The surface this nanobody covers is built mostly from loops, with a stretch of strand and a little helix alongside. It belongs to a C39 family peptidase from Eubacteriales, and it mixes aromatic and aliphatic side chains with small hydroxyl groups and scattered charges. Every structure, outcome and effect on binding described here is predicted by computation, and none is measured.

The target sequence: MEEQESVIAESQHQINSFDIIFQMPELPTGCEITALTMVLNYYGMEADKVEMATKYLPTQELNLYYGSDGRLYGNDLNQYFIGNPTTENGYVCGTGAIVTAANAYLQDQGSDLTAVDYTGADVDTLYEIVSQDIPVVVWVTISMTDRGETEGWYTRSGEYVDWSTYDHGAVLIGYTQDTVTIADPISGKMEYSREDFERVFASRGNQCVFLQS

The starting nanobody: QVQLVESGGGSVQAGGSLRLSCVASGDTSSIFRMGWFRQAPGKEREGVAALVTRDGKAYYADSVKGRFTVSLDNAKNTVYLQMNSLKPEDTALYYCAALALREGLLGKPVPLGYWGQGTQVTVSA

Here is the predicted structure of the unmutated complex.
């Protein structure tokens, strides 16, 4: 009988001394960039969420139109924040926009940290990263509710853009066998069931970003 | 605008029970989540329990799991906190909180937080 080696991950871990930044009132639609700002400041930066949103976050307009094929077309959500996060006229962004903002800021600060887009990581990998005191920006939903149905659109390259009104960005800062601890730009420090978090994280395509040197 | 009014606080001995109520009024149709926070003297405000109105899911701080139950009466826009097996460390000012989601111009919700004035719970040894 073959013996399989198993690695037993730490059953629980909490990142201590993680400061909360709320997105409101200045960033009504700026959850992802606020989450990034919290992570930057965990590493000793003095990042300002509004400066991150206005100077460093790449943005584009939505620019929806119907093509001759009858499809609805618009801009991609991964590489740009669509709209203006300082206003109610904003949507969301994906990991590409957050990586761009982080690296531009870190370069201006002369930091040797860089942003890592780790999209596709399974949840055990997330928990291993957190166990090393590394907070992770995660793409989730408001209060870990299931995603709602919305109409998407196509990019010019033909990719379908899928989004939901509950889509949200936050920071994973801890876990136990049954729960996760989230630093949430809307709600502050919150605990959720691990099952709910994992389902929601998967529904967002396992999108995550963290910083490393 | 949403207004929140708490009631049900008071003093009890350790092992006792209390039930807090919070009535929401005003523009309550946009409320997404209702729940309870508490703040003891010299400590940071912490989340206690909350319930998402859309699916009825509740979540709890580890320190109160198994002892506290949050529930919602949608018809009355009232959230309750049933607190059993109370301990002296549960002594705090308890705040009702609501998160409302207002639809933005592009359809993305804008999160709006509302707080009550708080109700005192004191648990003596």
């Amino acid at each position: 009988m073959e013996e399989q080696e198993s690695v037993i991950a730490e059953s629980q871990h909490q990142i201590n001394s993680f400061d909360i930044i709320f997105q409101m009132p200045e960033l009504p639609t700026g959850c992802e960039i606020t989450a990034l700002t919290m992570v930057l400041n965990y590493y000793g930066m003095e990042a300002d969420k509004v400066e991150m949103a206005t100077k460093y976050l790449p943005t584009q307009e939505l620019n929806l139109y119907y093509g001759s094929d009858g499809r609805l077309y618009g801009n991609d959500l991964n590489q740009y924040f669509i709209g203006n996060p300082t206003t109610e006229n904003g949507y969301v962004c994906g990991t590409g926009a957050i990586v761009t903002a982080a690296n531009a800021y870190l370069q201006d600060q002369g930091s040797d940290l860089t942003a890592v887009d780790y999209t596709g990581a399974d949840v055990d990998t997330l928990y291993e990263i957190v166990s090393q005191d590394i907070p992770v920006v995660v793409w989730v939903t408001i209060s870990m509710t299931d995603r709602g149905e919305t109409e998407g659109w196509y990019t010019r390259s033909g990719e379908y853009v899928d989004w939901s009104t509950y889509d949200h960005g936050a920071v994973l800062i801890g876990y136990t066998q049954d729960t996760v601890t989230i630093a949430d730009p809307i709600s502050g420090k919150m605990e959720y069931s691990r099952e709910d978090f994992e389902r929601v994280f998967a529904s967002r395509g396992n999108q995550c970003v963290f910083l490393q040197s | 605008q949403v207004q929140l009014v708490e009631s049900g606080g008071g003093s009890v001995q350790a092992g006792g029970s209390l039930r807090l109520s919070c009535v929401a009024s005003g523009d309550t149709s946009s409320i997404f989540r209702m729940g309870w926070f508490r703040q003891a003297p010299g400590k940071e405000r912490e989340g206690v329990a909350a319930l998402v109105t859309r699916d009825g899911k509740a979540y709890y701080a580890d320190s109160v799991k198994g002892r506290f139950t949050v529930s919602l009466d949608n018809a009355k826009n009232t959230v309750y906190l049933q607190m059993n097996s109370l301990k002296p460390e549960d002594t705090a000012l308890y705040y009702c909180a609501a998160l409302a989601l207002r639809e933005g111009l592009l359809g993305k919700p804008v999160p709006l937080g509302y707080w009550g004035q708080g109700t005192q719970v004191t648990v003596s040894a």

Residues are numbered sequentially along each chain, without an antibody numbering scheme. Each design adds mutations to the parent, meaning the best design so far, and is compared with it.

## Design 1: mutations across the CDRs

With p.Phe32Glu/p.Arg54Trp/p.Lys57Asn/p.Leu112Phe, the design ranks far lower than the parent. In the parent, binder Phe32 rests against target Ile142, Thr145 and Tyr166, while binder Arg54 lies on that tyrosine and hydrogen-bonds to the backbone of target Asp146. Binder Lys57 forms a salt bridge with target Asp196, and binder Leu112 grazes target Met24.

The mutant cannot be placed reliably on the target. Putting a carboxylate where a phenyl ring meets a largely nonpolar patch is plausibly costly, but any of the four mutations could contribute.

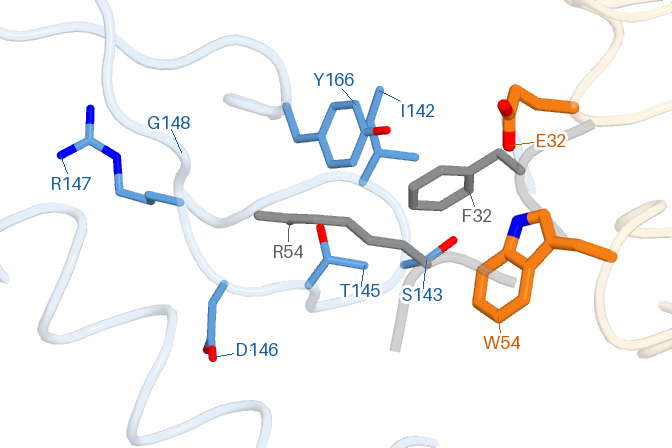
Close-up of p.Phe32Glu/p.Arg54Trp near target Ile142, Thr145, Asp146 and Tyr166, with old side chains in gray, new ones in orange and target residues in blue. In every panel, a dashed line is a polar contact in that particular model; the discussion ignores those that don't recur across predictions.

## Design 2: two tyrosines in CDR3

The pair p.Arg102Tyr/p.Val110Tyr ranks lower. Binder Arg102 forms a salt bridge with target Glu88, whereas the neutral tyrosine finds no lasting partner. Binder Val110 touches target Pro28 and Glu88, and its bulkier replacement keeps only Glu88. Binder Lys108 gains a contact with target Trp163, which apparently does not make up for these losses.

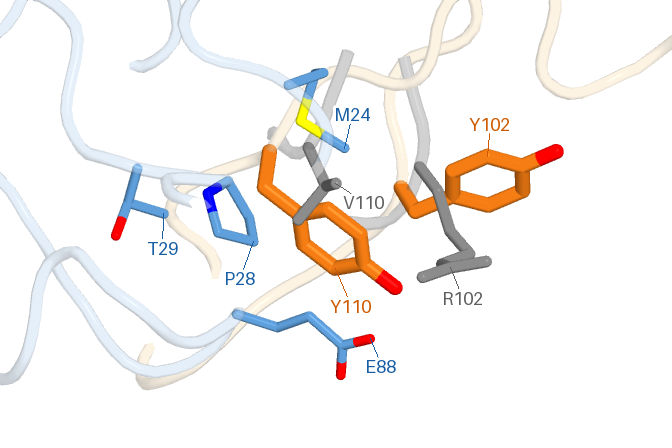
The mutations p.Arg102Tyr/p.Val110Tyr beside target Met24, Pro28 and Glu88.

## Design 3: positions 102 and 108

Combining p.Arg102Tyr/p.Lys108Pro gives a design that ranks far lower. The salt bridge to target Glu88 disappears again. Binder Lys108 lies against target Tyr91 and Val92 and hydrogen-bonds to the Asp167 backbone; proline gives up that bond and sits against target Tyr91 and Trp163. Nearby, binder Leu106 loses target Asn89 and Gly90.

Both designs with Tyr102 fall behind, which suggests that the arginine matters, although neither tests it alone.

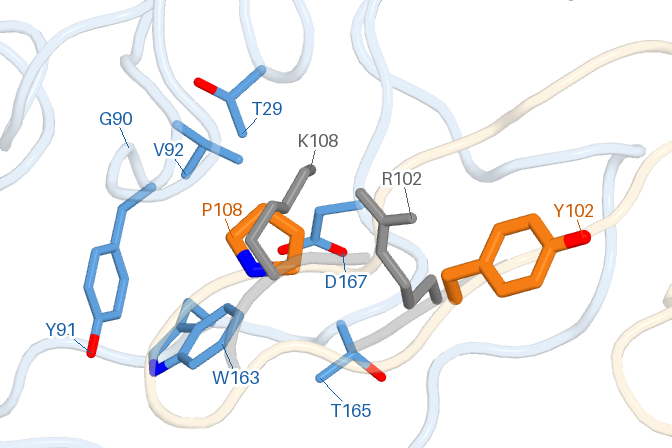
A view of p.Arg102Tyr/p.Lys108Pro with target Tyr91, Val92, Trp163 and Asp167.

## Design 4: isoleucine at 113

On its own, p.Gly113Ile ranks higher, and this design becomes the parent. The binder's glycine has no persistent contact with the target, while isoleucine just reaches target Ile186 and Ser187. A branched hydrocarbon is a natural neighbor for Ile186 and may extend the nonpolar interface. The touch is light, so replacing a flexible glycine might also help by steadying CDR3.

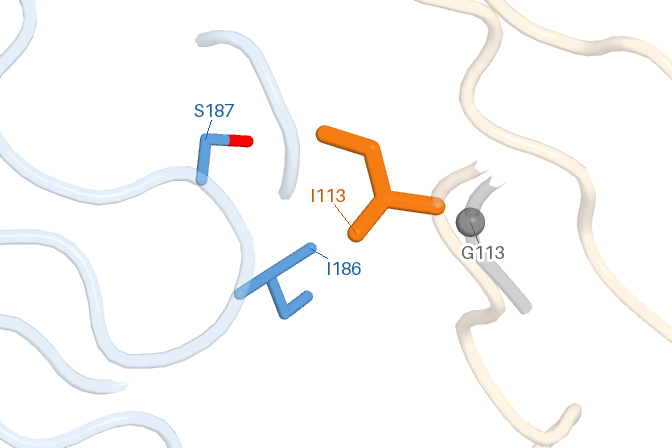
The mutation p.Gly113Ile next to target Ile186 and Ser187.

## Design 5: positions 54 and 99

Against the new parent, p.Arg54Asn/p.Leu99Phe ranks far lower. In that parent, binder Arg54 hydrogen-bonds to target Thr145, Tyr166 and the Asp146 backbone, and binder Leu99 meets target Ile186. The mutant has no dependable bound arrangement, so its contacts cannot be read. A rigid phenyl ring may fit poorly in the leucine's space, but that effect cannot be separated from the shortening at position 54.

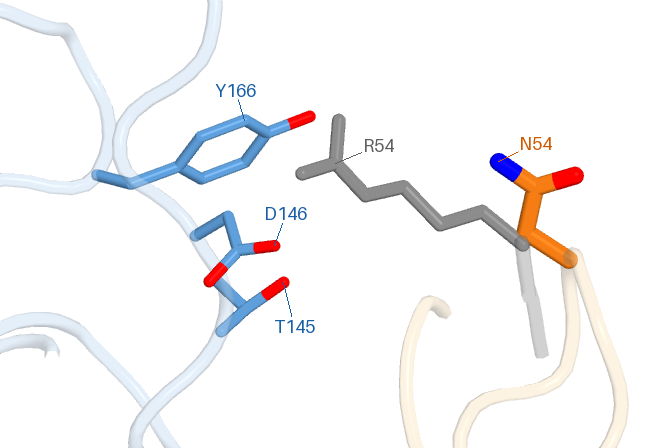
The mutation p.Arg54Asn near target Thr145, Asp146 and Tyr166, with the variant overlaid on the earlier design's pose.

## Design 6: positions 104 and 108

Next comes p.Gly104Leu/p.Lys108Pro, which ranks higher, and both mutations carry forward. Binder Leu104 leans on target Glu88, where glycine offers no steady contact. At binder position 108, lysine's contacts with target Val92, Trp163 and the Asp167 backbone give way to proline's with Tyr91 and Trp163. Proline rings often sit well against aromatic faces.

Elsewhere, binder Glu44 moves away from the like-charged target Asp19 and forms a salt bridge with target Lys189. Binder Arg33 gains a hydrogen bond to target Tyr192, while binder Arg54 loses its bond to target Thr145. Pro108 also appears in design 3, so it is evidently acceptable in some combinations, though its own contribution is unknown.

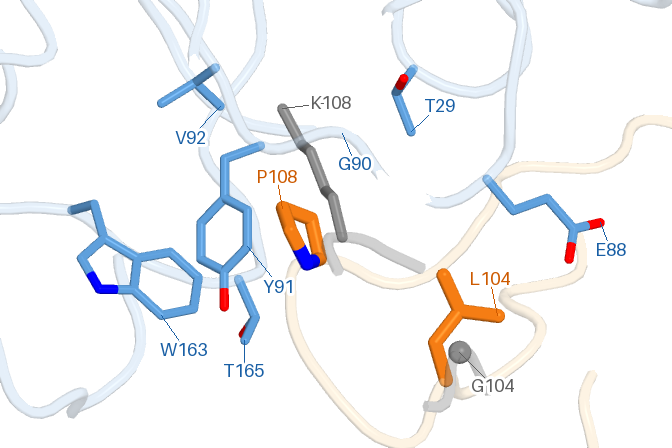
Close-up of p.Gly104Leu/p.Lys108Pro with target Glu88, Tyr91 and Trp163.

## Design 7: smaller residues at 54 and 106

The design with p.Arg54Ser/p.Leu106Gly ranks far lower. Binder Ser54 loses the packing and hydrogen bond that arginine makes with target Tyr166. Binder Leu106 only skims target Tyr91 in this parent, and glycine makes a backbone hydrogen bond to it. The salt bridge between binder Glu44 and target Lys189 also goes. The local changes do not clearly explain so large a drop.

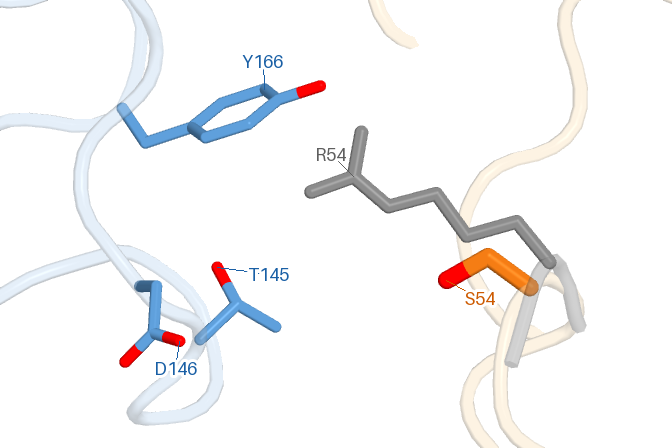
The mutation p.Arg54Ser shown with target Thr145, Asp146 and Tyr166.

## Design 8: positions 32, 33, 54 and 99

Introducing p.Phe32Leu/p.Arg33Met/p.Arg54Tyr/p.Leu99Ile leaves the design ranking far lower. Binder Leu32 keeps target Tyr166 but loses Ile142 and Thr145. Binder Met33 touches target Ile142, yet cannot reproduce arginine's hydrogen bonds to target Ser143, Ser187 and Tyr192. Binder Tyr54 stays against target Tyr166 without the hydrogen bond, and binder Ile99 sits more firmly on target Ile142 and Ile186.

The whole nanobody shifts, gaining some CDR3 contacts while its framework residues Phe37 and Glu44 lose target Met190 and Lys189, respectively. Extra nonpolar contact seems a poor trade for the original fit, though no single mutation can be blamed.

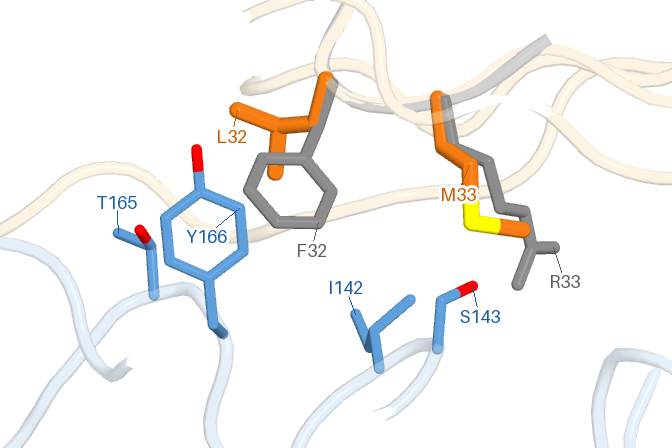
The mutations p.Phe32Leu/p.Arg33Met near target Ile142, Ser143 and Tyr166, with the old binder overlaid on the new pose.

## Design 9: positions 53, 106, 110 and 111

The set p.Thr53Arg/p.Leu106Gly/p.Val110Leu/p.Pro111Ala ranks higher, and all four mutations join the parent. Binder Val110 touches only target Glu88 at this stage, and the longer leucine reaches Pro28 too. Binder Ala111 preserves proline's contact with target Ile186, position 106 still only brushes target Tyr91, and neither residue at 53 engages the target consistently.

Farther away, binder Tyr59 gains packing with target Ser193 and a hydrogen bond to Asp196, and binder Leu99 settles against target Ile142. The added reach at 110 is a plausible contributor, but the credit belongs to the group.

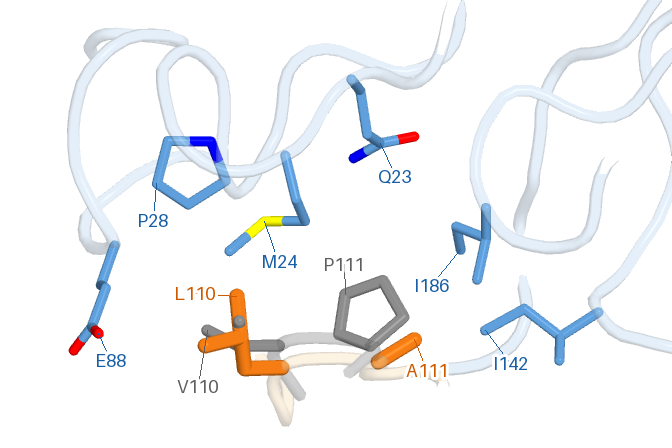
A view of p.Val110Leu/p.Pro111Ala among target Met24, Pro28, Glu88 and Ile186.

## Design 10: position 54 and a stretch of CDR3

With p.Arg54Ile/p.Pro108Phe/p.Pro109Gln/p.Leu110Lys, the nanobody ranks lower. Binder Ile54 loses the hydrogen bond to target Tyr166 and makes only glancing contact. CDR3 gains contacts, however: Phe108 adds target Val92, Gln109 adds target Tyr166 and a backbone hydrogen bond with Thr165, and Lys110 adds target Met24 and a salt bridge to Glu88.

The contacts alone do not account for the result. Removing both prolines together may make the loop more flexible.

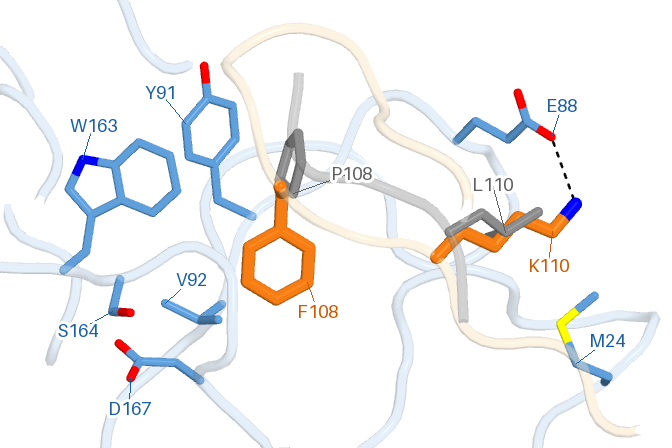
The mutations p.Pro108Phe/p.Leu110Lys with target Met24, Glu88, Tyr91, Val92 and Trp163.

## Design 11: threonine at 32

The single mutation p.Phe32Thr ranks far lower. The binder's phenylalanine spans target Ile142, Thr145 and Tyr166, and with threonine there is no trustworthy placement of the nanobody. A small, partly polar side chain probably cannot cover this patch. The result fits the designs carrying glutamate or leucine here, and this time the position is tested alone.

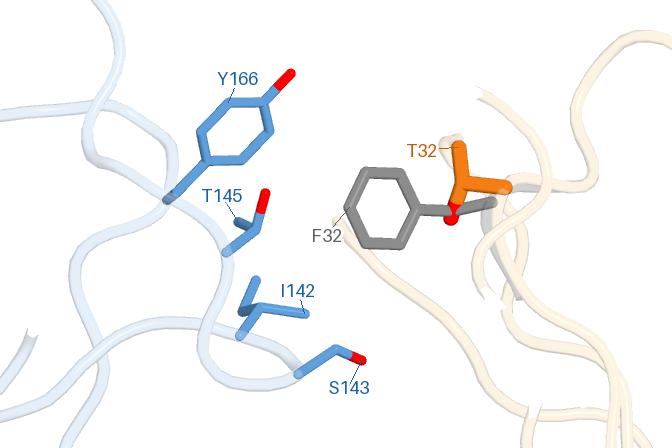
The mutation p.Phe32Thr beside target Ile142, Thr145 and Tyr166, with the variant superimposed on the earlier design's pose.

## Design 12: lysine at 54

After p.Arg54Lys, the design ranks about level with the parent, which stays unchanged. Binder Lys54 keeps the positive charge but loses the hydrogen bond to target Tyr166 and hardly reaches that residue. Arginine's close contact there appears to contribute little.

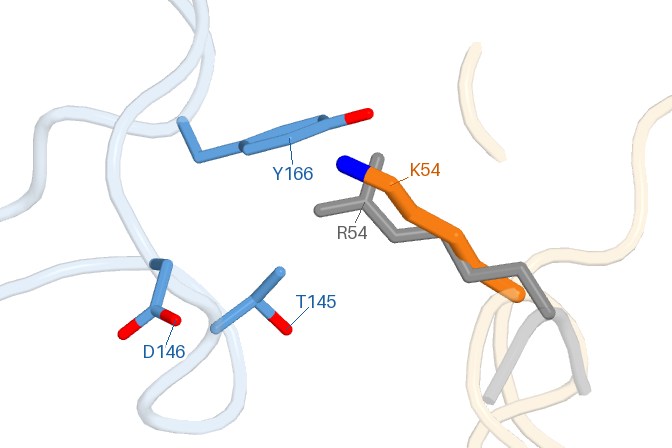
Close-up of p.Arg54Lys with target Thr145, Asp146 and Tyr166.

## Design 13: arginine at 109

The mutation p.Pro109Arg ranks about the same and is not kept. Binder Pro109 rests on target Thr165. Arginine retains that contact, adds hydrogen bonding to Thr165 and reaches target Tyr166, while binder Leu101 picks up target Ile142. The cost of ordering a long, flexible side chain in place of proline may cancel these gains.

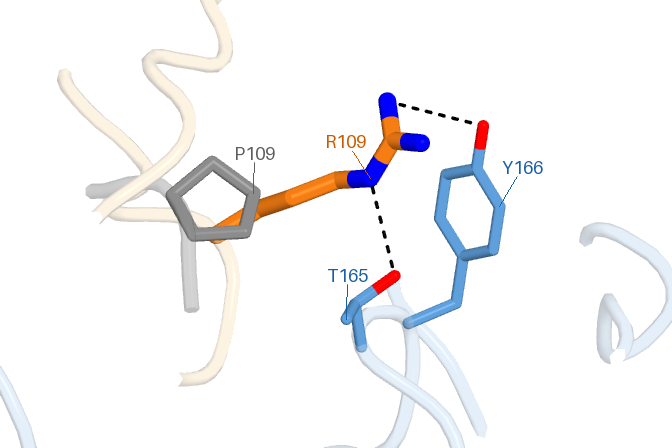
The mutation p.Pro109Arg alongside target Thr165 and Tyr166.

## Design 14: serine at 54

Tried alone, p.Arg54Ser ranks roughly even with the parent, so arginine stays. Binder Ser54 loses target Tyr166 and finds no other steady partner, reinforcing the idea that this contact is dispensable here.

Because the parent already has Gly106, this design contains both mutations from design 7. Their large penalty there evidently depends on the surrounding sequence, which now differs at binder positions 53, 110 and 111.

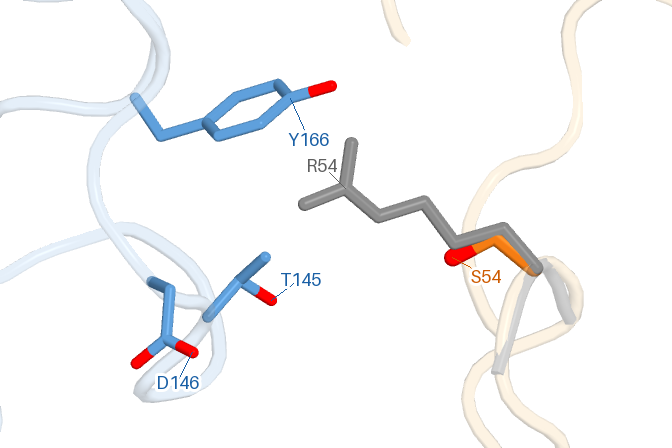
A view of p.Arg54Ser near target Thr145, Asp146 and Tyr166.

## Design 15: asparagine at 33

The nanobody ranks lower with p.Arg33Asn. Binder Arg33 hydrogen-bonds to target Ser143, Ser187 and Tyr192 and lies against Met190, whereas asparagine retains only the bond to Ser143. Arginine's length and broad guanidinium group likely let it link separate parts of the target that a short amide cannot span.

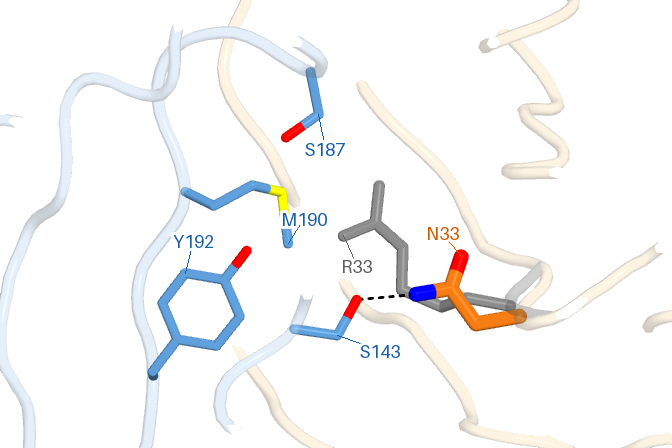
The mutation p.Arg33Asn amid target Ser143, Ser187, Met190 and Tyr192.

## Design 16: tyrosine at 104

Making p.Leu104Tyr produces a design that ranks lower. Binder Leu104 sits against target Glu88, but tyrosine only grazes Glu88 and Asn89. Binder Tyr59 also loses its contact with target Ser193. Leucine may fit along the glutamate's methylene groups more easily than a large, flat ring does.

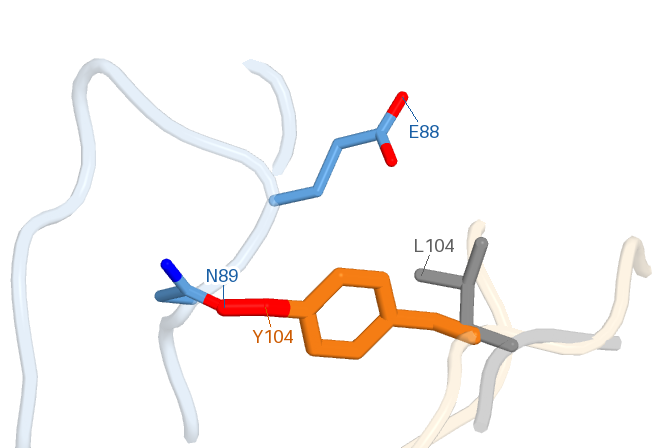
Close-up of p.Leu104Tyr with target Glu88 and Asn89.

## What this target wants

The best overall is design 9, which ranks far higher than the start and has a confidently predicted interface. It carries p.Thr53Arg/p.Gly104Leu/p.Leu106Gly/p.Lys108Pro/p.Val110Leu/p.Pro111Ala/p.Gly113Ile, accumulated through designs 4, 6 and 9.

Its sequence: QVQLVESGGGSVQAGGSLRLSCVASGDTSSIFRMGWFRQAPGKEREGVAALVRRDGKAYYADSVKGRFTVSLDNAKNTVYLQMNSLKPEDTALYYCAALALRELLGGPPLALIYWGQGTQVTVSA

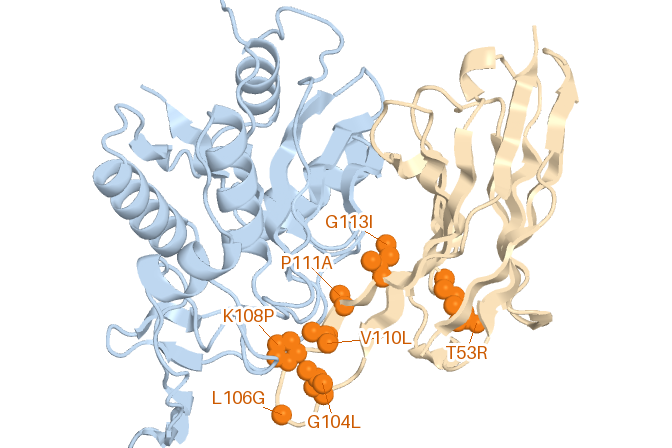
The whole final complex, with the target in pale blue, the binder in pale orange and side chains that differ from the start as orange spheres.

The predictions favor a binder anchored by CDR1. Position 32 wants a phenyl ring over target Ile142, Thr145 and Tyr166, and position 33 wants arginine's long reach to target Ser143, Ser187 and Tyr192.

In CDR3, they favor aliphatic side chains, most directly Ile113 beside target Ile186 and Leu104 against target Glu88. Evidence from combined mutations also supports Arg102 paired with target Glu88, Leu110 on target Pro28, Pro108 against target Tyr91 and Trp163, and Leu99 on target Ile142 and Ile186. Binder Phe37, Glu44 and Tyr59 extend the modelled interface along target Lys189 to Asp196, though they are never mutated.

The changes to avoid are a smaller or polar residue at binder position 32, a shorter or nonpolar one at 33, and tyrosine at 104 or, less certainly, at 102. Positions 54 and 109 tolerate the single mutations tried, and added contacts alone do not guarantee better predicted binding.